Designing a minibinder against an IraD/Gp25-like protein

The target is a bacterial IraD/Gp25-like domain-containing protein, or possibly one domain of it. Its site is built mostly from helices and loops, and mixes nonpolar side chains with charged ones, including several arginines.

Target sequence: MTTPEHGFGRGWAFPPAPDQDRRLGLRSGPALVRQSILLVLDTEPGERVMRPEFGCPLRRHLMEPNNPTTRAAIARDVDAALRTWEPRIDVGDVDVVPTDDPATVLLTISYTHLRTQTPDGLQVPLTLPGG

The starting binder has 94 residues and meets this site with an N-terminal loop and two helices.

Starting sequence: GPLPRIPYNINSPNFRGMGEEEINIMVEIFDLLDELWEEIPEEDLKKRRIFLEFYIEIAIELERQKEEFLKSGKPFDYEKLKKMYEELKREIRQ

Computed backbone of the complex, before any changes:
Amino acid sequence: MTTPEHGFGRGWAFPPAPDQDRRLGLRSGPALVRQSILLVLDTEPGERVMRPEFGCPLRRHLMEPNNPTTRAAIARDVDAALRTWEPRIDVGDVDVVPTDDPATVLLTISYTHLRTQTPDGLQVPLTLPGG
Amino acid sequence: GPLPRIPYNINSPNFRGMGEEEINIMVEIFDLLDELWEEIPEEDLKKRRIFLEFYIEIAIELERQKEEFLKSGKPFDYEKLKKMYEELKREIRQ
């Protein structure tokens, strides 16, 4: 499975300085934001017994068919969770699109880093066993 | 000492209902967390896991304080947030 952890290099850059070559690695939306997003998505509320409110409630969709209604519901749940648990970004579009594998959808998240007003994004494949 | 502050867009919906002091505290805590995260080598999975466990605790406390501020105007407890960060920093740097 191709995972977002393999793509983290893109989200680890600091903002570019106005007159400096981007090879210096100055990043605008640091690695922790991308890791935080992945952590929220990977955590089901209630999974952490002492911290039941944290996460994104995706497990309720596992038995649902892979259809447009389910994909829209997943997108709404992701959008709401990120707005709650990752305040450093302004969440843009959250789309869940089908792939060639009927058991797999692609979650696409666009967002803007509030610190630098720099756009960013990530893609997460999700497996829907019911689909 | 205080860390350099990078301006946030204070008109973002994420800051709706927050006061200037509350926004400044949020920015400072996250800037400290960002700096500490960058100190952990990518291959040090044990320290990265420790960081993320503490990060969840800090995120939950911050959301709790935001909810209390929106409900009653209770100011953020910066010292509690800073103490949680200092505990994490000690775990990462040992």

Every structure and binding outcome here is a computer prediction, and none comes from an experiment.

1. What happens with E53R, which reverses the charge of a helix 2 glutamate that forms a salt bridge with target R48? The candidate underperforms the starting design in silico and has no reliable placement on the target. An attraction has probably become a repulsion between two arginines.

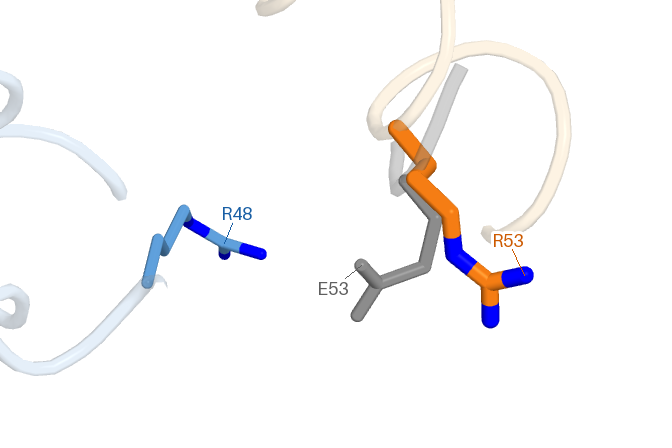
E53R beside target R48, with the old side chain gray, the new one orange and target residues blue. These views use one predicted model apiece and draw its polar contacts as dashes; the discussion ignores those that don't recur across predictions.

2. Binder F51, on helix 2, rests against target L32, so how does F51V fare? The mutation is predicted to be damaging, and no convincing complex emerges. Valine is still nonpolar, but may be too short to reach the leucine.

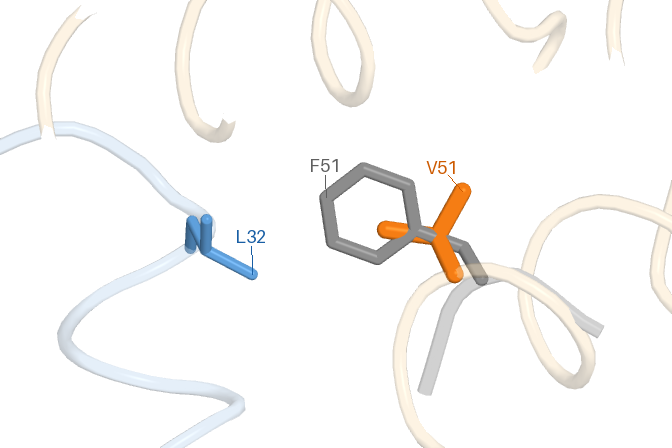
F51V laid onto the earlier design's pose, with target L32.

3. What does M26W do where the helix 1 methionine lies against target P87? This candidate underperforms in silico, and its position on the target is uncertain. Aromatic rings often stack well on proline, but a rigid indole may not fit the space a flexible methionine occupies.

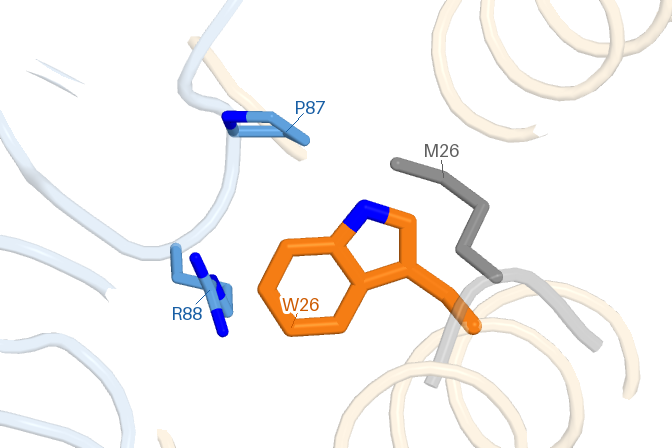
M26W with target P87 and R88.

4. Y55 on binder helix 2 touches target L32, S36 and R88, and hydrogen bonds to S36, E86 and R88. What follows when Y55F removes its hydroxyl? The change is predicted to be severely damaging, leaving no dependable binding mode. Since the ring remains, the lost hydrogen bonds are the likely cause.

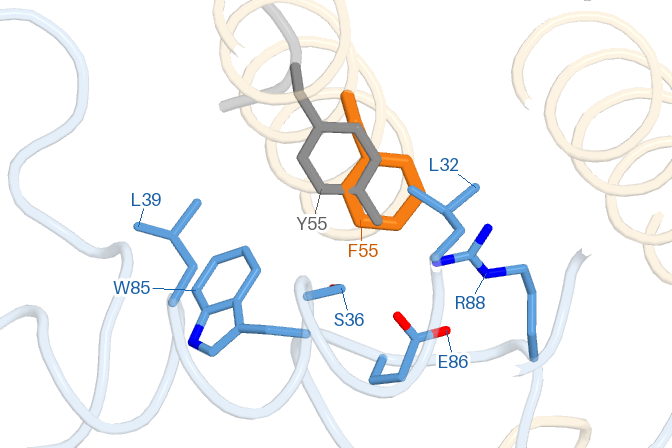
Y55F among target L32, S36, E86 and R88.

5. What about R48W, at a helix 2 arginine of the binder that has no lasting contact with the target? It underperforms in silico, and the binder cannot be placed with any certainty. The contacts do not explain this result.

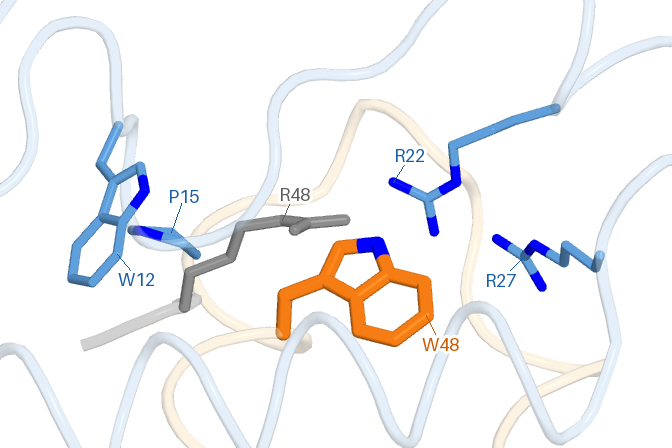
Binder mutation R48W with target W12, P15, R22 and R27.

6. How does L52F play out, given that this helix 2 leucine leans on target L39? The mutation is predicted to be damaging and yields no well-defined complex. The larger, flatter ring may crowd a spot that suits leucine's shape.

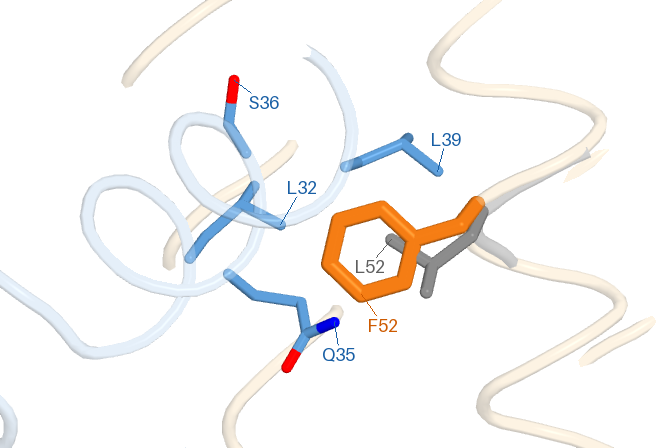
L52F overlaid on the earlier pose, with target L32, Q35, S36 and L39.

7. Binder D34, on helix 1, forms salt bridges with target R88 and R115. What comes of D34G? The candidate underperforms in silico, with no trustworthy docked position. Glycine cannot pair with either arginine and also tends to loosen helices, so both effects may contribute.

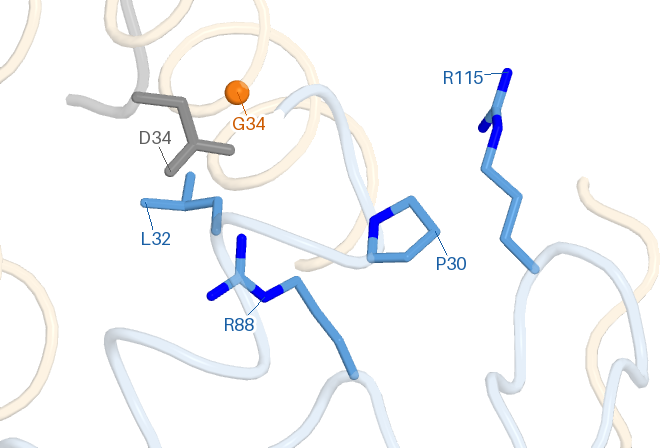
D34G with target P30, L32, R88 and R115.

8. What is the effect of L33K, at a helix 1 leucine that only grazes target L32? It underperforms the starting design in silico by a wide margin, and no clear binding mode remains. So slight a contact hardly accounts for that. The leucine may instead support the binder's own core, where a charge would be costly.

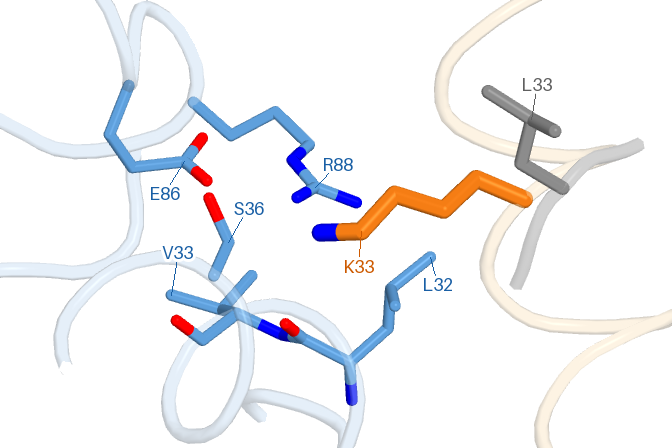
L33K placed on the earlier pose, with target L32, V33, S36, E86 and R88.

9. I60 on binder helix 2 sits against target R51, F54 and W85. How does I60V, which trims one carbon, compare? It strongly outperforms the starting design in silico and is carried forward. Valine keeps those neighbors and also touches target E53. The smaller side chain may let the helix settle more comfortably against the aromatic pair.

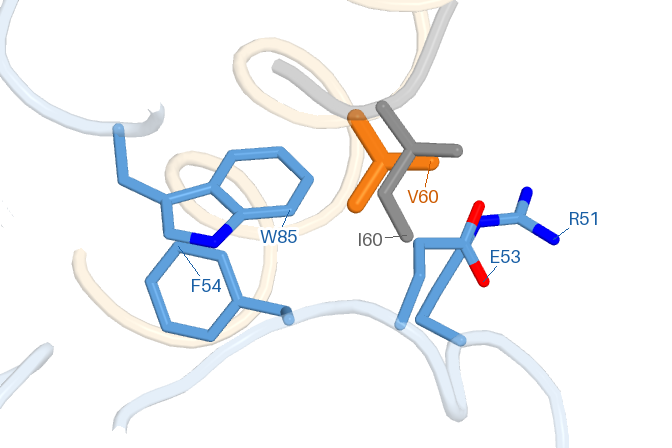
I60V with target R51, E53, F54 and W85.

10. With V60 in place, binder Y55 touches target L32 and S36 and hydrogen bonds to S36, E86 and R88. What does Y55F do in this setting? Once again it is predicted to be severely damaging, with no reliable complex. The same result in both backgrounds suggests that the hydroxyl anchors the interface.

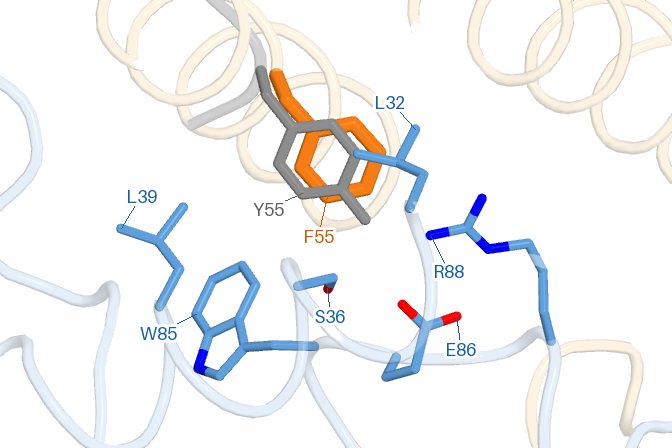
Y55F laid onto the V60 design's pose, with target L32, S36, E86 and R88.

11. What happens when A59K lengthens a helix 2 alanine that just brushes target F54 and W85? The mutation is predicted to be tolerated, about level with the best design so far, and is not kept. Lysine lies along both rings, hydrogen bonds to target S36 and the W85 backbone, and forms a salt bridge with E86. It also approaches the like charge of target R88, while binder I6, Y8 and V60 lose contacts. These gains and costs may cancel.

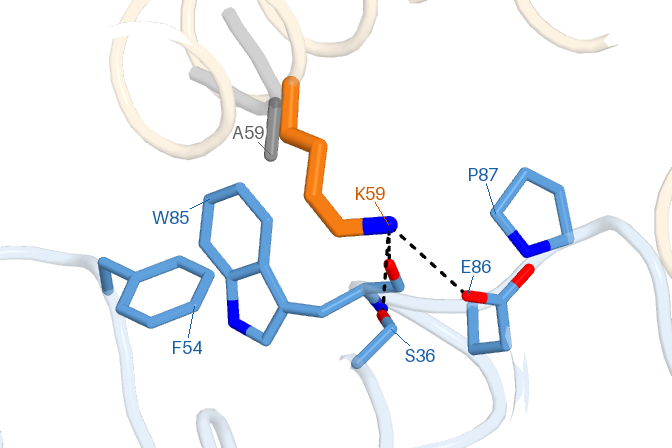
A59K with target S36, F54, W85, E86 and P87.

12. Binder E63, on helix 2, lies against target T84 and W85, so what does E63H bring? It is predicted to be advantageous and joins V60 in the best design so far. Histidine touches only W85. The glutamate has no salt bridge to the target to lose, and a compact, mostly neutral ring probably suits the tryptophan better.

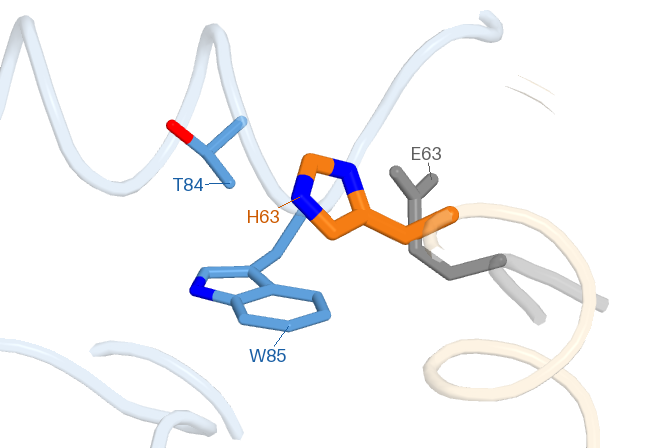
E63H with target T84 and W85.

13. How does F30Y fare, adding a hydroxyl to a helix 1 ring that rests on target P87 and R88? The candidate outperforms the best design so far in silico, so Y30 is kept alongside V60 and H63. Tyrosine has the same partners, which leaves the gain unexplained by contacts. Its polar tip may simply suit these charged surroundings.

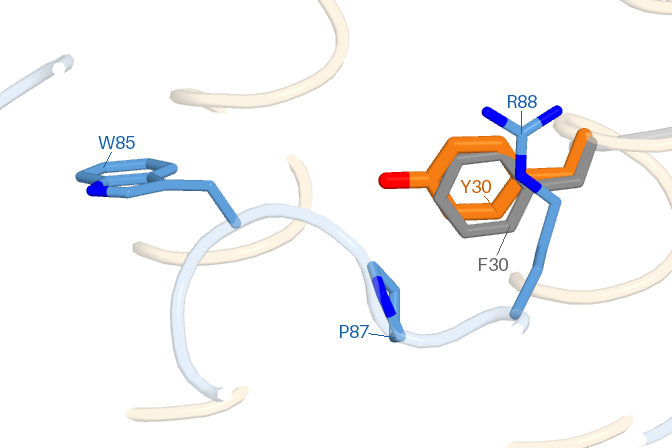
F30Y with target W85, P87 and R88.

14. What if Y30K replaces that tyrosine against target P87 and R88? The change is predicted to be highly damaging. Lysine reaches both residues but puts a positive charge near R88, and binder N14, D34 and W37 lose touch with target L114, P30 and A31, respectively. Repulsion and the loss of a flat ring are both plausible causes.

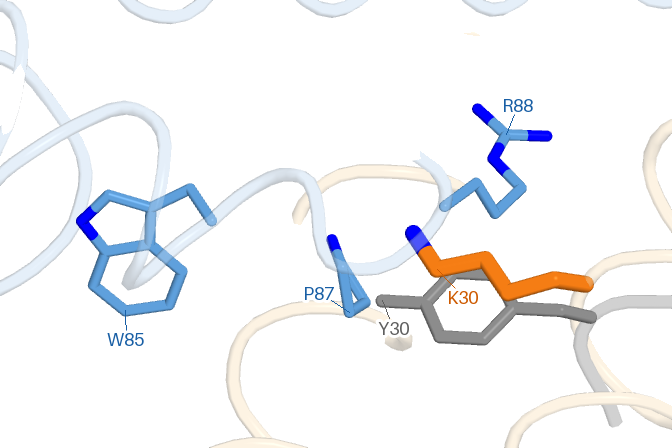
Y30K with target W85, P87 and R88.

15. What does H63W do to the binder histidine's pairing with target W85? This candidate underperforms in silico. Tryptophan touches target E53 as well as W85, and binder R64 gains a salt bridge to that glutamate while nearing the positive target R51. Binder D34 and E38 part from target P30 and R22. The bulkier ring may nudge the binder enough to disturb distant contacts.

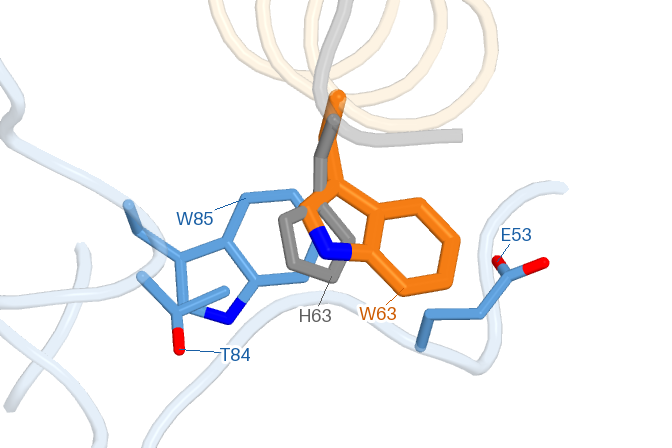
H63W with target E53, T84 and W85.

16. R49 on binder helix 2 lies against target F14. How does R49Y compare? It underperforms heavily in silico, and the binder finds no definite position. Arginine may offer the phenylalanine ring a flexible reach and a positive charge that tyrosine cannot match.

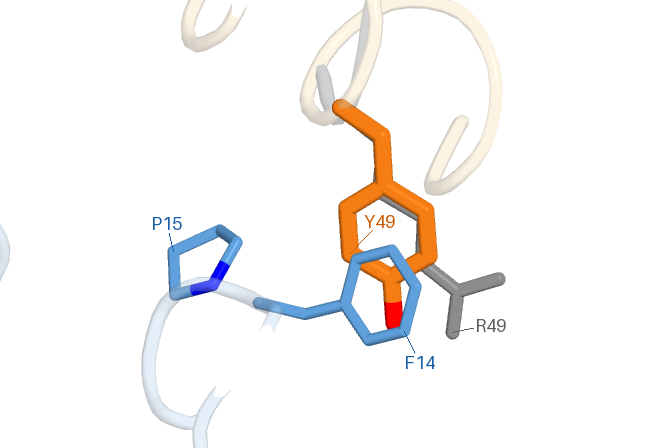
R49Y overlaid on the earlier pose, with target F14 and P15.

17. What follows from W37V, where the helix 1 tryptophan covers target A31, L32 and Q35? The mutation is predicted to be very damaging. Valine makes no consistent contact with the target. Although binder H63 picks up target T84, binder D34, E38 and E42 lose contacts with target P30, R22 and P18. The broad indole probably seats this whole end of the helix.

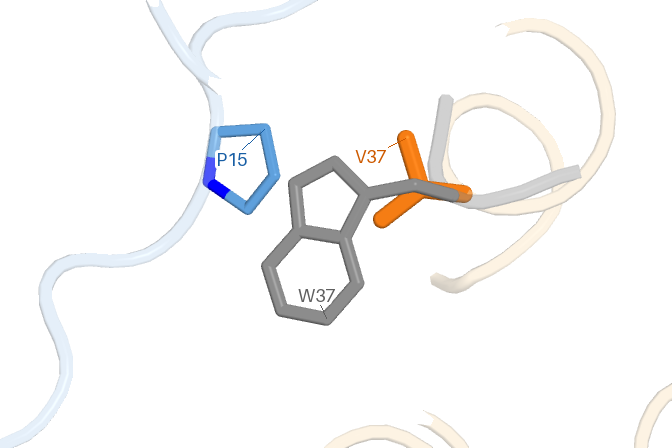
W37V with target P15, the old binder laid onto the new pose.

18. Binder E38, on helix 1, forms a salt bridge with target R22. What happens when E38D shortens it? The change is predicted to be tolerated, making little difference, and E38 stays. Aspartate loses the bridge and only skims target A31, which suggests that this charge pair contributes little by itself.

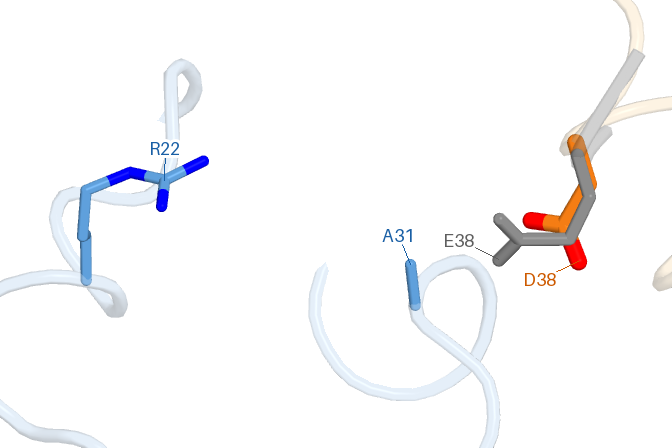
E38D with target R22 and A31.

19. How does E53Y fare at the binder glutamate that pairs with target R48? It greatly underperforms the best design so far in silico. Tyrosine lies against the arginine without a salt bridge, the binder shifts, and binder E38 separates from target R22. Together with E53R, this points to a need for negative charge here.

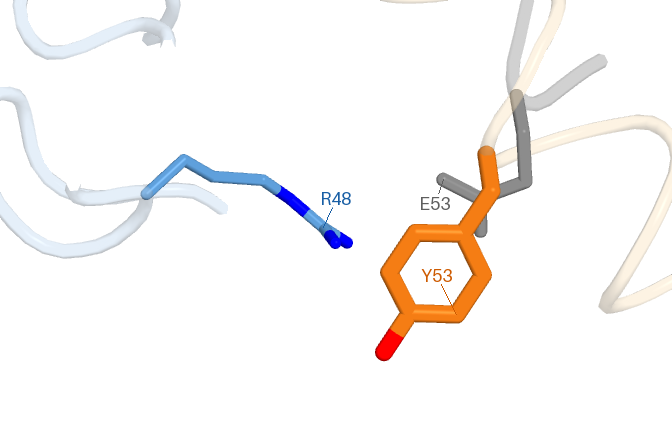
Binder mutation E53Y with target R48.

The best design overall is candidate 13, which carries F30Y, I60V and E63H. It far outperforms the starting design in silico, and its interface is predicted with confidence.

Final sequence: GPLPRIPYNINSPNFRGMGEEEINIMVEIYDLLDELWEEIPEEDLKKRRIFLEFYIEIAVELHRQKEEFLKSGKPFDYEKLKKMYEELKREIRQ

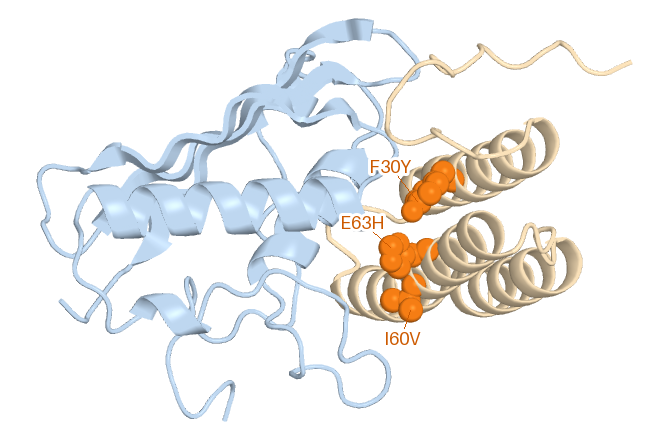
The final complex, with the target pale blue, the binder pale orange and the side chains changed by F30Y, I60V and E63H as orange spheres.

What, then, does this target want from a binder? The predictions favor a tyrosine at binder position 55, hydrogen bonded to target S36, E86 and R88. They also favor acidic side chains at binder positions 53 and 34, facing target R48 and R88. Around these polar anchors, they prefer the binder's broad W37 and F51 against target L32, its L52 against target L39, its M26 against target P87 and its R49 against target F14.

The predicted gains come from modest adjustments at existing contacts: a compact valine at 60 against target F54 and W85, a histidine at 63 beside that tryptophan, and a tyrosine at 30 over target P87 and R88. Binder positions 38 and 59 allow some latitude, and extra contacts alone do not ensure better predicted binding.

The predictions argue against positive charge at binder positions 30 and 53, bulkier rings at 26, 52 and 63, shrinking the aromatics at 37 and 51, and removing the hydroxyl at 55. They also favor keeping binder L33 and R48, even though neither makes much direct contact with the target.